# Mutations in a nanobody designed against a phosphoglycerate mutase family protein

The starting design was a 114-residue nanobody (VHH) modelled against a phosphoglycerate mutase family protein from Sporocytophaga myxococcoides, where it lay across a largely hydrophobic surface near the target's C-terminus. All structures and binding outcomes here were computed predictions, and none was measured experimentally.

Target sequence: MYIVRHGETDYNACHILQGSGVDLGLNEKGLLQSQNFYEFYKSIPFTKIYTSILKRSIQSVDLFIKWGISHEAYIELNEISYGIYDGVKSSIEPEGLYKKLTQKWNEGNMDAKLPDGESPIDVRDRIRPFLQHLIHDVTDEYILICIHGRVMRILLATLIELDLIDMNLFNHSNMGLYVVKYRSPFFCFEKFNDLTHLQVHPFDS

Starting binder sequence: QVQLVETGGGLVQPGGSLRLSCTASGFDFSLYLMTWYRQAPGKQRELVAVIINDGSSTNYTDSVRGRFTISRDNTKNMVYLQMNSLKPEDTAVYYCNVPGSKSWGQGTQVTVSS

Backbone model:
Amino acid sequence: MYIVRHGETDYNACHILQGSGVDLGLNEKGLLQSQNFYEFYKSIPFTKIYTSILKRSIQSVDLFIKWGISHEAYIELNEISYGIYDGVKSSIEPEGLYKKLTQKWNEGNMDAKLPDGESPIDVRDRIRPFLQHLIHDVTDEYILICIHGRVMRILLATLIELDLIDMNLFNHSNMGLYVVKYRSPFFCFEKFNDLTHLQVHPFDS
Amino acid sequence: QVQLVETGGGLVQPGGSLRLSCTASGFDFSLYLMTWYRQAPGKQRELVAVIINDGSSTNYTDSVRGRFTISRDNTKNMVYLQMNSLKPEDTAVYYCNVPGSKSWGQGTQVTVSS
């Protein structure tokens, strides 16, 4: 499984909360990141692409979709909802709204959420049917999954049976790549938030 | 059967250093990422560090970043934790693990006290 976080948006650049209630597309840097990812991995024989329904997720792998690779968009793969605070500038100070929420998560309160938003438990519960589908029903050897930062942490922790408190084990970057394979009795990681594809200048080669 | 044996703990002064070792058996060690956890008295076990199968990528919890270094030797089935600039809040029992395993070792006690 190739699991990638979407390319950069203007809200990523401006530290604005970007949950499921925001449907912003990629900025210029994000489009370049997506192109570099495509150029580096276009020779991988992907037969299935999974995305969220959010524009930034679909755009990040659009070059693969345009090649005719089968694509399915799942609302279950959307980023965590920050509820009424989606699109609101997050504070990086200790008293900031987002920092207070993540502190509750780090203390083990995985039910904590913003008003009308989702908790890490809510996200885990909605992605579990998708993960069971991947494990039991999908026979494709090479699949590409493009999702979001928080849902990626929760998905990876859930896949390898870590407690949600440990989800921050999985760093994420715009177009950062995890490559995960099951080799009994455990999952192995061939790439871990890999950014190698972003270091290539396609116009210089 | 997964077996994990942690060694190298001890009593050390603040600012001191220790090197922990973990010997792993019962699985193909070189295929999997390895973790270090710690558990202070009365607290939940917390993740400290992770290292990918070939050692090319690592990550740390914020409280130890820059002070602790995880490494591995796939020829010996060992994972290490070099702990520098130790603080009293680093006092805990330290455990290694492989994600997905429910088997834990006995751990090794680290005590940082003046």

Residues are numbered sequentially along each chain, without an antibody numbering scheme. Target F186 was surrounded by binder V2, by F27 and Y32 of CDR1, and by V98 and S101 of CDR3. Binder L33 and I52 lay against target F189, and binder P99 met target I160. In the framework, binder Y37 hydrogen-bonded to target D166, while binder L47 joined V50 of CDR2 against target L169.

## Y32D

The CDR1 mutation Y32D was predicted to impair binding relative to the starting design. The tyrosine had hydrogen-bonded to the backbone of target R183 and S184 and rested against target F186, F187 and C188. With aspartate, the binder could not be placed reliably, probably because a short, charged side chain covers this hydrophobic strand poorly. The mutation was dropped.

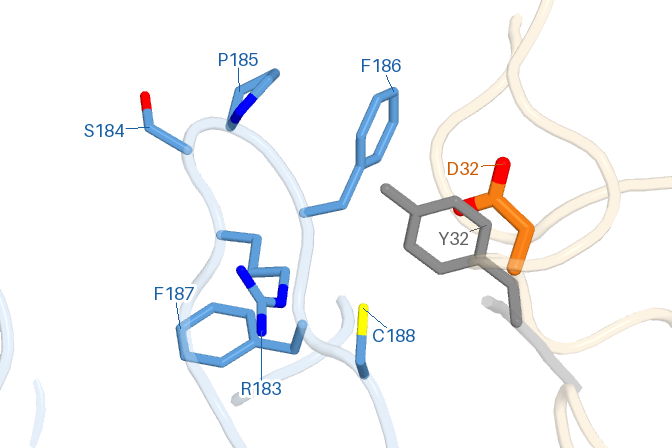
Y32D beside target R183 to C188, with the old side chain in gray, the new one in orange and target residues in blue. The close-ups each come from a single predicted structure, whose polar contacts are dashed; the text counts only contacts that most of the models share.

## F27L+Y32R+S101T

F27L+Y32R+S101T left predicted binding about the same and was not kept. Binder L27 and T101 lost steady contact with target F186, as did binder V2 and V98, while R32 retained only that contact. Binder L31 and N53 gained contact with target C188, and N53 hydrogen-bonded to the backbone of target F189, which may have offset the losses.

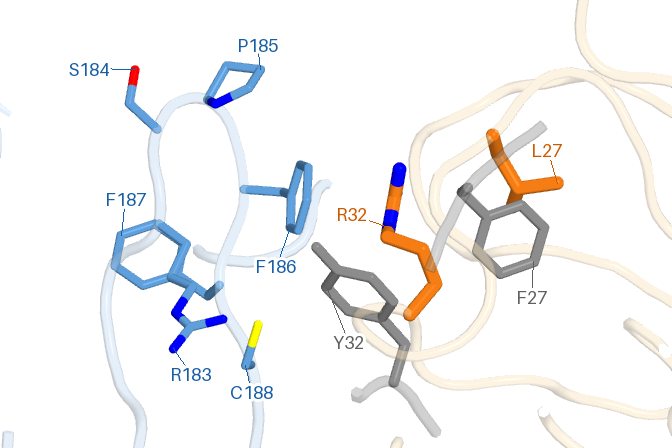
Y32R and F27L with target R183 to C188.

## Y32V+I52W+N53Y+P99W

The design Y32V+I52W+N53Y+P99W was far inferior by the score and was discarded. It removed the tyrosine beside target F186 and introduced large rings at positions that had faced target F189, F192 and I160. No dependable binding arrangement emerged, so lost packing and crowding were both plausible causes.

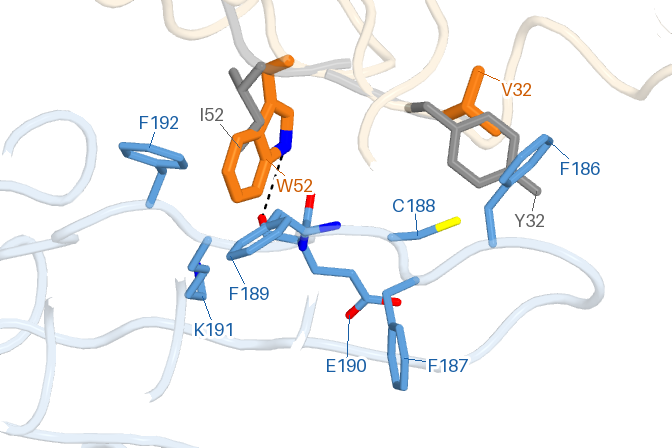
I52W and Y32V with target F186 to F192.

## I52D+G100L+S101R

Together, I52D+G100L+S101R were predicted to impair binding severely, and the starting design remained the running best. Charges replaced binder I52, which had touched target F189, K191 and F192, and binder S101, beside target F186. Leucine also added bulk to CDR3. The binder's position became uncertain, perhaps because charges are costly to bury against aromatic rings.

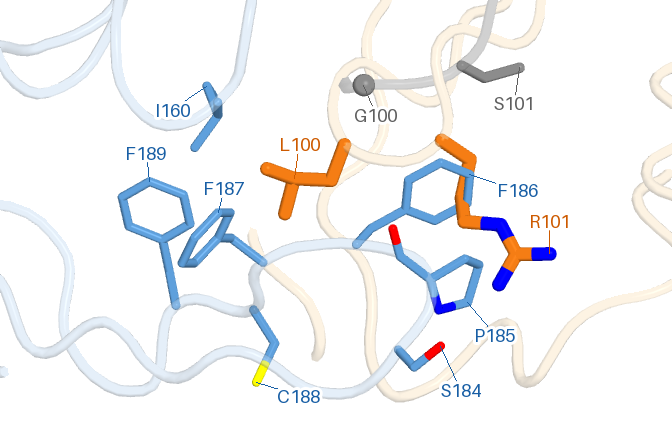
G100L and S101R, laid onto the earlier design's pose, with target I160 and S184 to F189.

## V50W

On its own, V50W in CDR2 made little difference by the score and was not retained. Tryptophan preserved the valine's contact with target L169 and also reached target F192. The site evidently had room for a large ring, but the added contact brought no clear benefit.

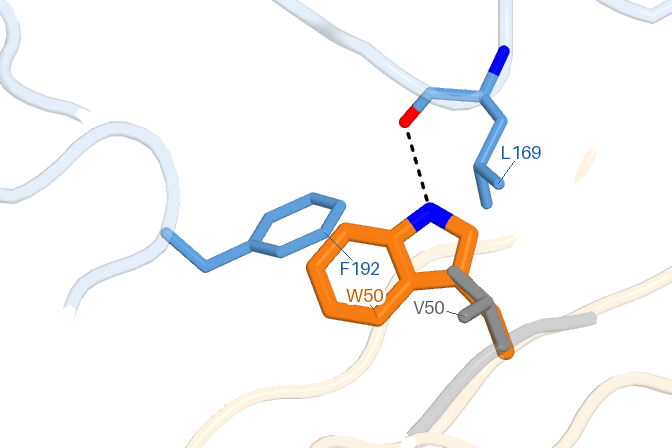
V50W with target L169 and F192.

## V98T

Predicted binding was essentially unchanged by V98T in CDR3, which was set aside. Threonine, similar in shape to valine, still lay against target F186, and binder P99 gained contact with target L162. The position appeared to tolerate a hydroxyl group.

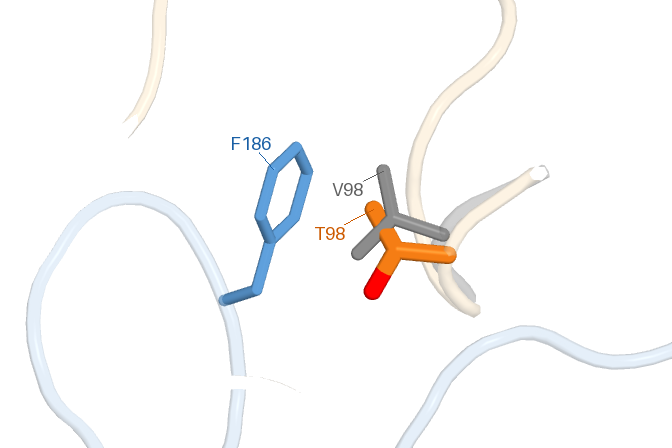
V98T with target F186.

## Y32D+V50P+S57L+G100A

Y32D+V50P+S57L+G100A was inferior to the starting design by the score and was rejected. Binder D32 only grazed target F186, binder V2 and F27 lost that ring, and binder Y37 lost its hydrogen bond to target D166. Binder P50 touched target L169 and F192, A100 met target F186, and L57 had no lasting partner. New polar contacts, including a salt bridge from binder K102 to target E161, apparently did not compensate.

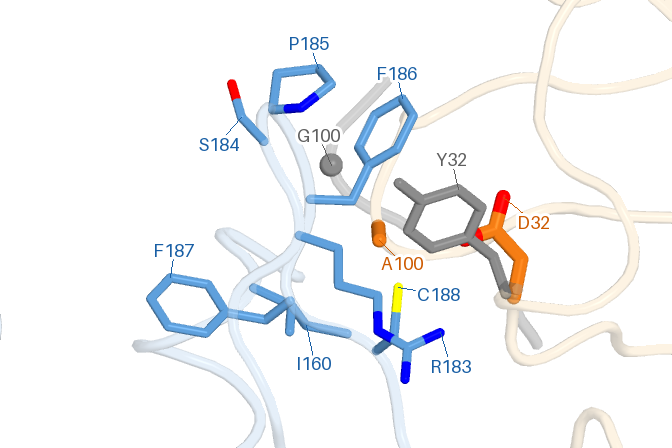
Y32D and G100A with target I160 and R183 to C188.

## P99I+G100W+S101V

The CDR3 mutations P99I+G100W+S101V were predicted to impair binding greatly and were not kept. The original segment had run past target I160 and F186, but the variant had no trustworthy placement. Tryptophan may not have fitted where glycine had been, although its effect was not isolated.

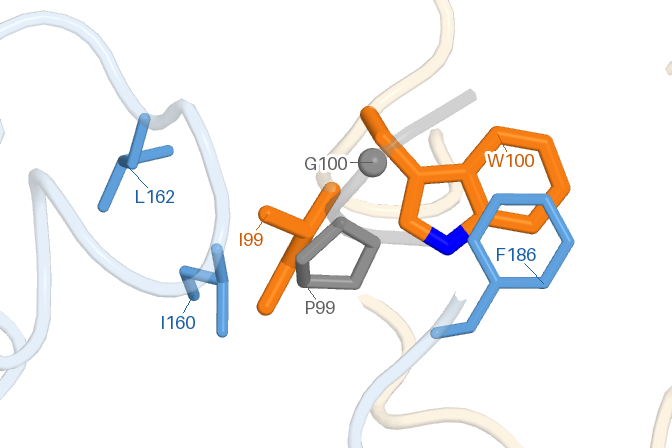
P99I and G100W with target I160, L162 and F186.

## I52F

With I52F in CDR2, the design was about level with the running best by the score and did not replace it. Phenylalanine maintained the contacts with target F189, K191 and F192 and added target E190. Either hydrophobic side chain seemed adequate in this setting.

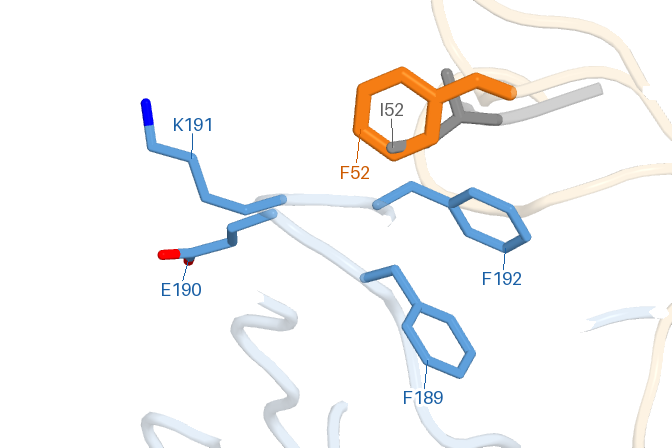
I52F with target F189 to F192.

## Y32F+V50W+T58S

Y32F+V50W+T58S was predicted to improve binding and became the running best. Binder F32 gave up the tyrosine's hydrogen bonds but packed against target R183 and F186 to C188, suggesting that the ring mattered more than the hydroxyl. Binder W50 spanned target L169 and F192, while position 58 still made no persistent contact.

Elsewhere, binder G100 gained a backbone-to-backbone hydrogen bond with target I160, whereas binder L33 left target F189 and binder N59 lost its bond to target L169. Since V50W alone had been neutral, the gain could not be assigned to one mutation.

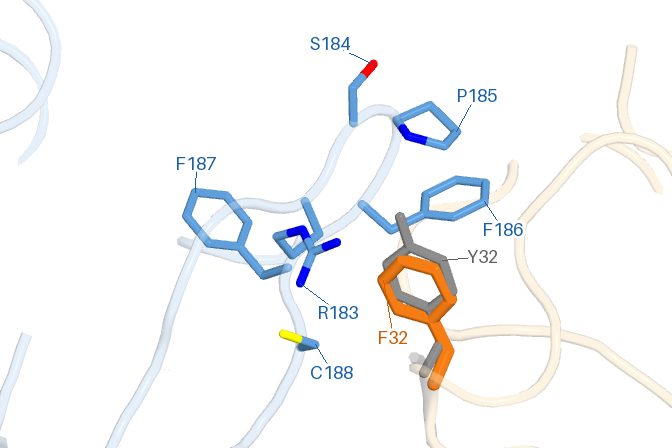
Y32F with target R183 to C188.

## F32P+L33Y+S101L

Against the new running best, F32P+L33Y+S101L was far inferior by the score and was discarded. Proline kept only target F186 among the phenylalanine's partners, and binder L101 no longer held that residue. Binder Y33 reached target I160 and F189, but the nanobody shifted and its Y37 separated from target D166. Losing the aromatic ring and constraining CDR1 may both have contributed.

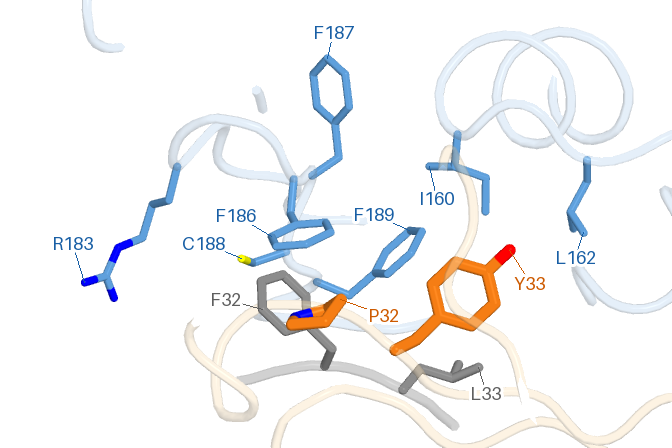
F32P and L33Y with target I160, L162, R183 and F186 to F189.

## F32Y+S57N+P99L+S101N

The design F32Y+S57N+P99L+S101N was superior by the score and was carried forward. Where binder P99 had touched only target I160, leucine extended among target I160, L162, L169, F170 and F189. The restored binder Y32 hydrogen-bonded to the backbone of target R183, N101 stayed against target F186, and N57 brushed target F192. Binder K102 gained contact with target E161, although binder G100 lost its backbone bond. Filling the hydrophobic pocket with leucine was a plausible explanation, but P99L was not tested alone.

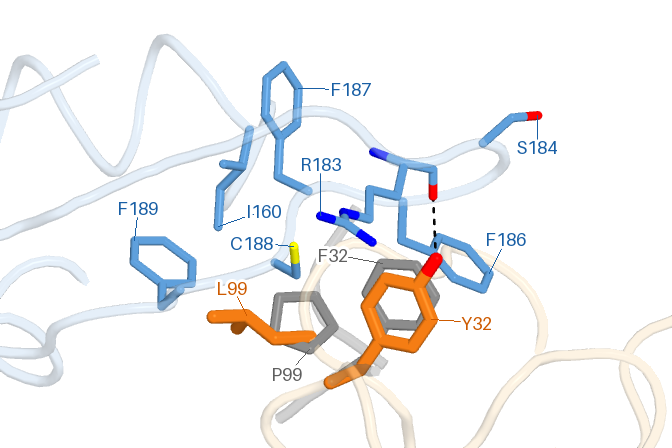
F32Y and P99L with target I160, R183, S184 and F186 to F189.

## F27Y+I52M+L99V+G100V

F27Y+I52M+L99V+G100V was predicted to impair binding sharply, leaving the running best in place. Binder F27 and I52 had rested on target F186 and F192, respectively, and the variant gave no reliable complex for comparison. Valine may have been too short at position 99 to fill the pocket and too restrictive at position 100.

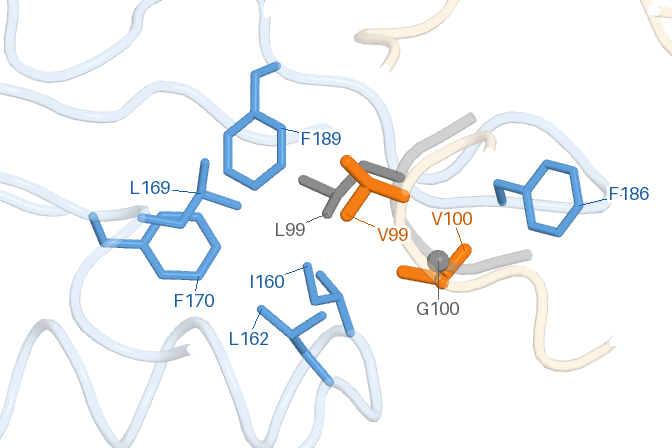
L99V and G100V with target I160, L162, L169, F170, F186 and F189.

## F27I+Y32A+G100R

By the score, F27I+Y32A+G100R was greatly inferior, and it was dropped. It removed the binder's aromatic rings around target F186 and put a long, charged residue where glycine had skimmed target I160. Either change could explain why the binder found no well-defined position.

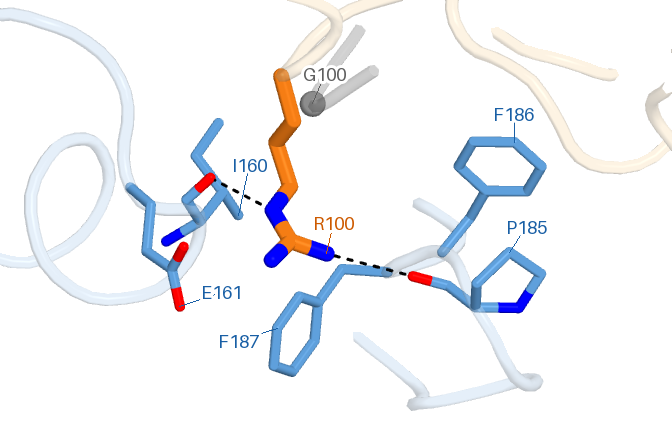
G100R with target I160, E161 and P185 to F187.

## N57Y

The CDR2 mutation N57Y was predicted to improve binding and entered the running best. Asparagine had made only glancing contact with target F192, whereas tyrosine packed against it and hydrogen-bonded to target N171. Here the gain belonged to a single mutation, probably because tyrosine supplied both an aromatic surface and a hydroxyl with enough reach.

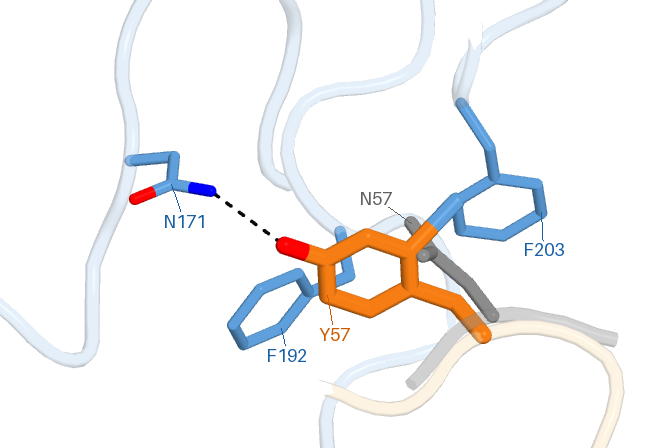
N57Y with target N171, F192 and F203.

## W50V+I52F+N101V

W50V+I52F+N101V proved far inferior by the score and was not adopted. The replaced residues had contacted target L169, F192 and F186, respectively, and the new complex was too uncertain to explain the loss. Binder V50 and F52 had been acceptable together earlier, which pointed to N101V or to the changed surroundings, such as the ring now at binder position 57.

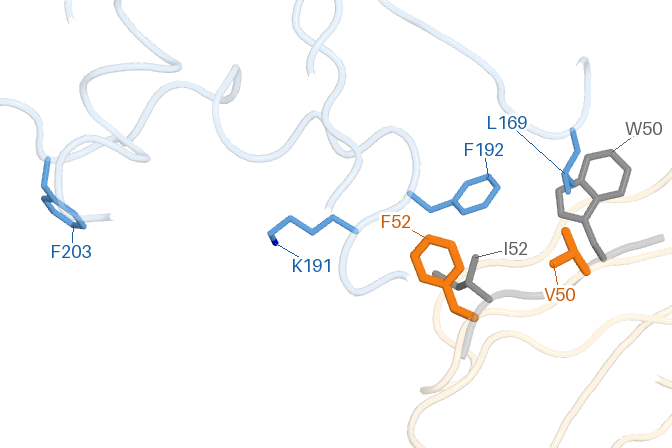
I52F and W50V with target L169, K191, F192 and F203.

## V50W+S57Y+T58S+P99L+S101N

The best design overall was the one produced by N57Y, which differed from the start by V50W+S57Y+T58S+P99L+S101N. It was far superior to the starting design by the score, and its interface was predicted with confidence.

Final binder sequence: QVQLVETGGGLVQPGGSLRLSCTASGFDFSLYLMTWYRQAPGKQRELVAWIINDGSYSNYTDSVRGRFTISRDNTKNMVYLQMNSLKPEDTAVYYCNVLGNKSWGQGTQVTVSS

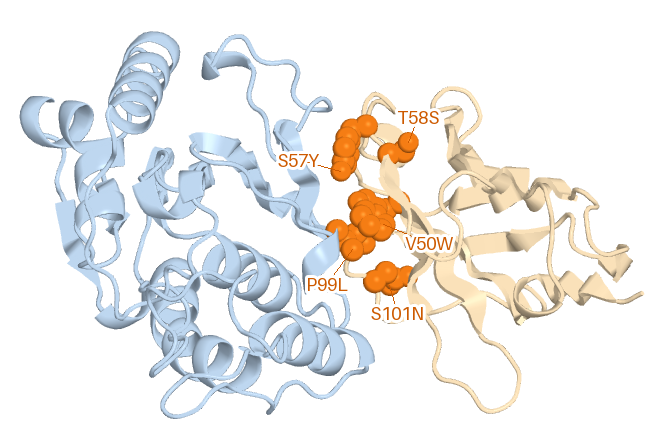
The whole final complex, with the target in pale blue, the binder in pale orange and side chains that differ from the start as orange spheres.

## What the predictions favored

The predictions favored an aromatic residue, tyrosine or phenylalanine, at binder position 32 against target F186 to C188, with binder V2, F27, V98 and N101 surrounding target F186. The best design placed leucine at binder position 99 in the pocket between target I160 and F189, and tyrosine at position 57 against target F192 and N171. It kept hydrophobic residues at binder positions 50 and 52 over target L169 and F192, although enlarging either alone gave no clear gain. Framework Y37 supplied a hydrogen bond to target D166.

The changes to avoid were aspartate at binder position 32 and, on evidence from combined mutations only, small residues or proline there. Every design that replaced binder G100 also fared worse, as did those with valine, leucine or arginine at position 101. Those mutations never occurred alone, but the predictions supported keeping glycine followed by a small polar residue in this part of CDR3.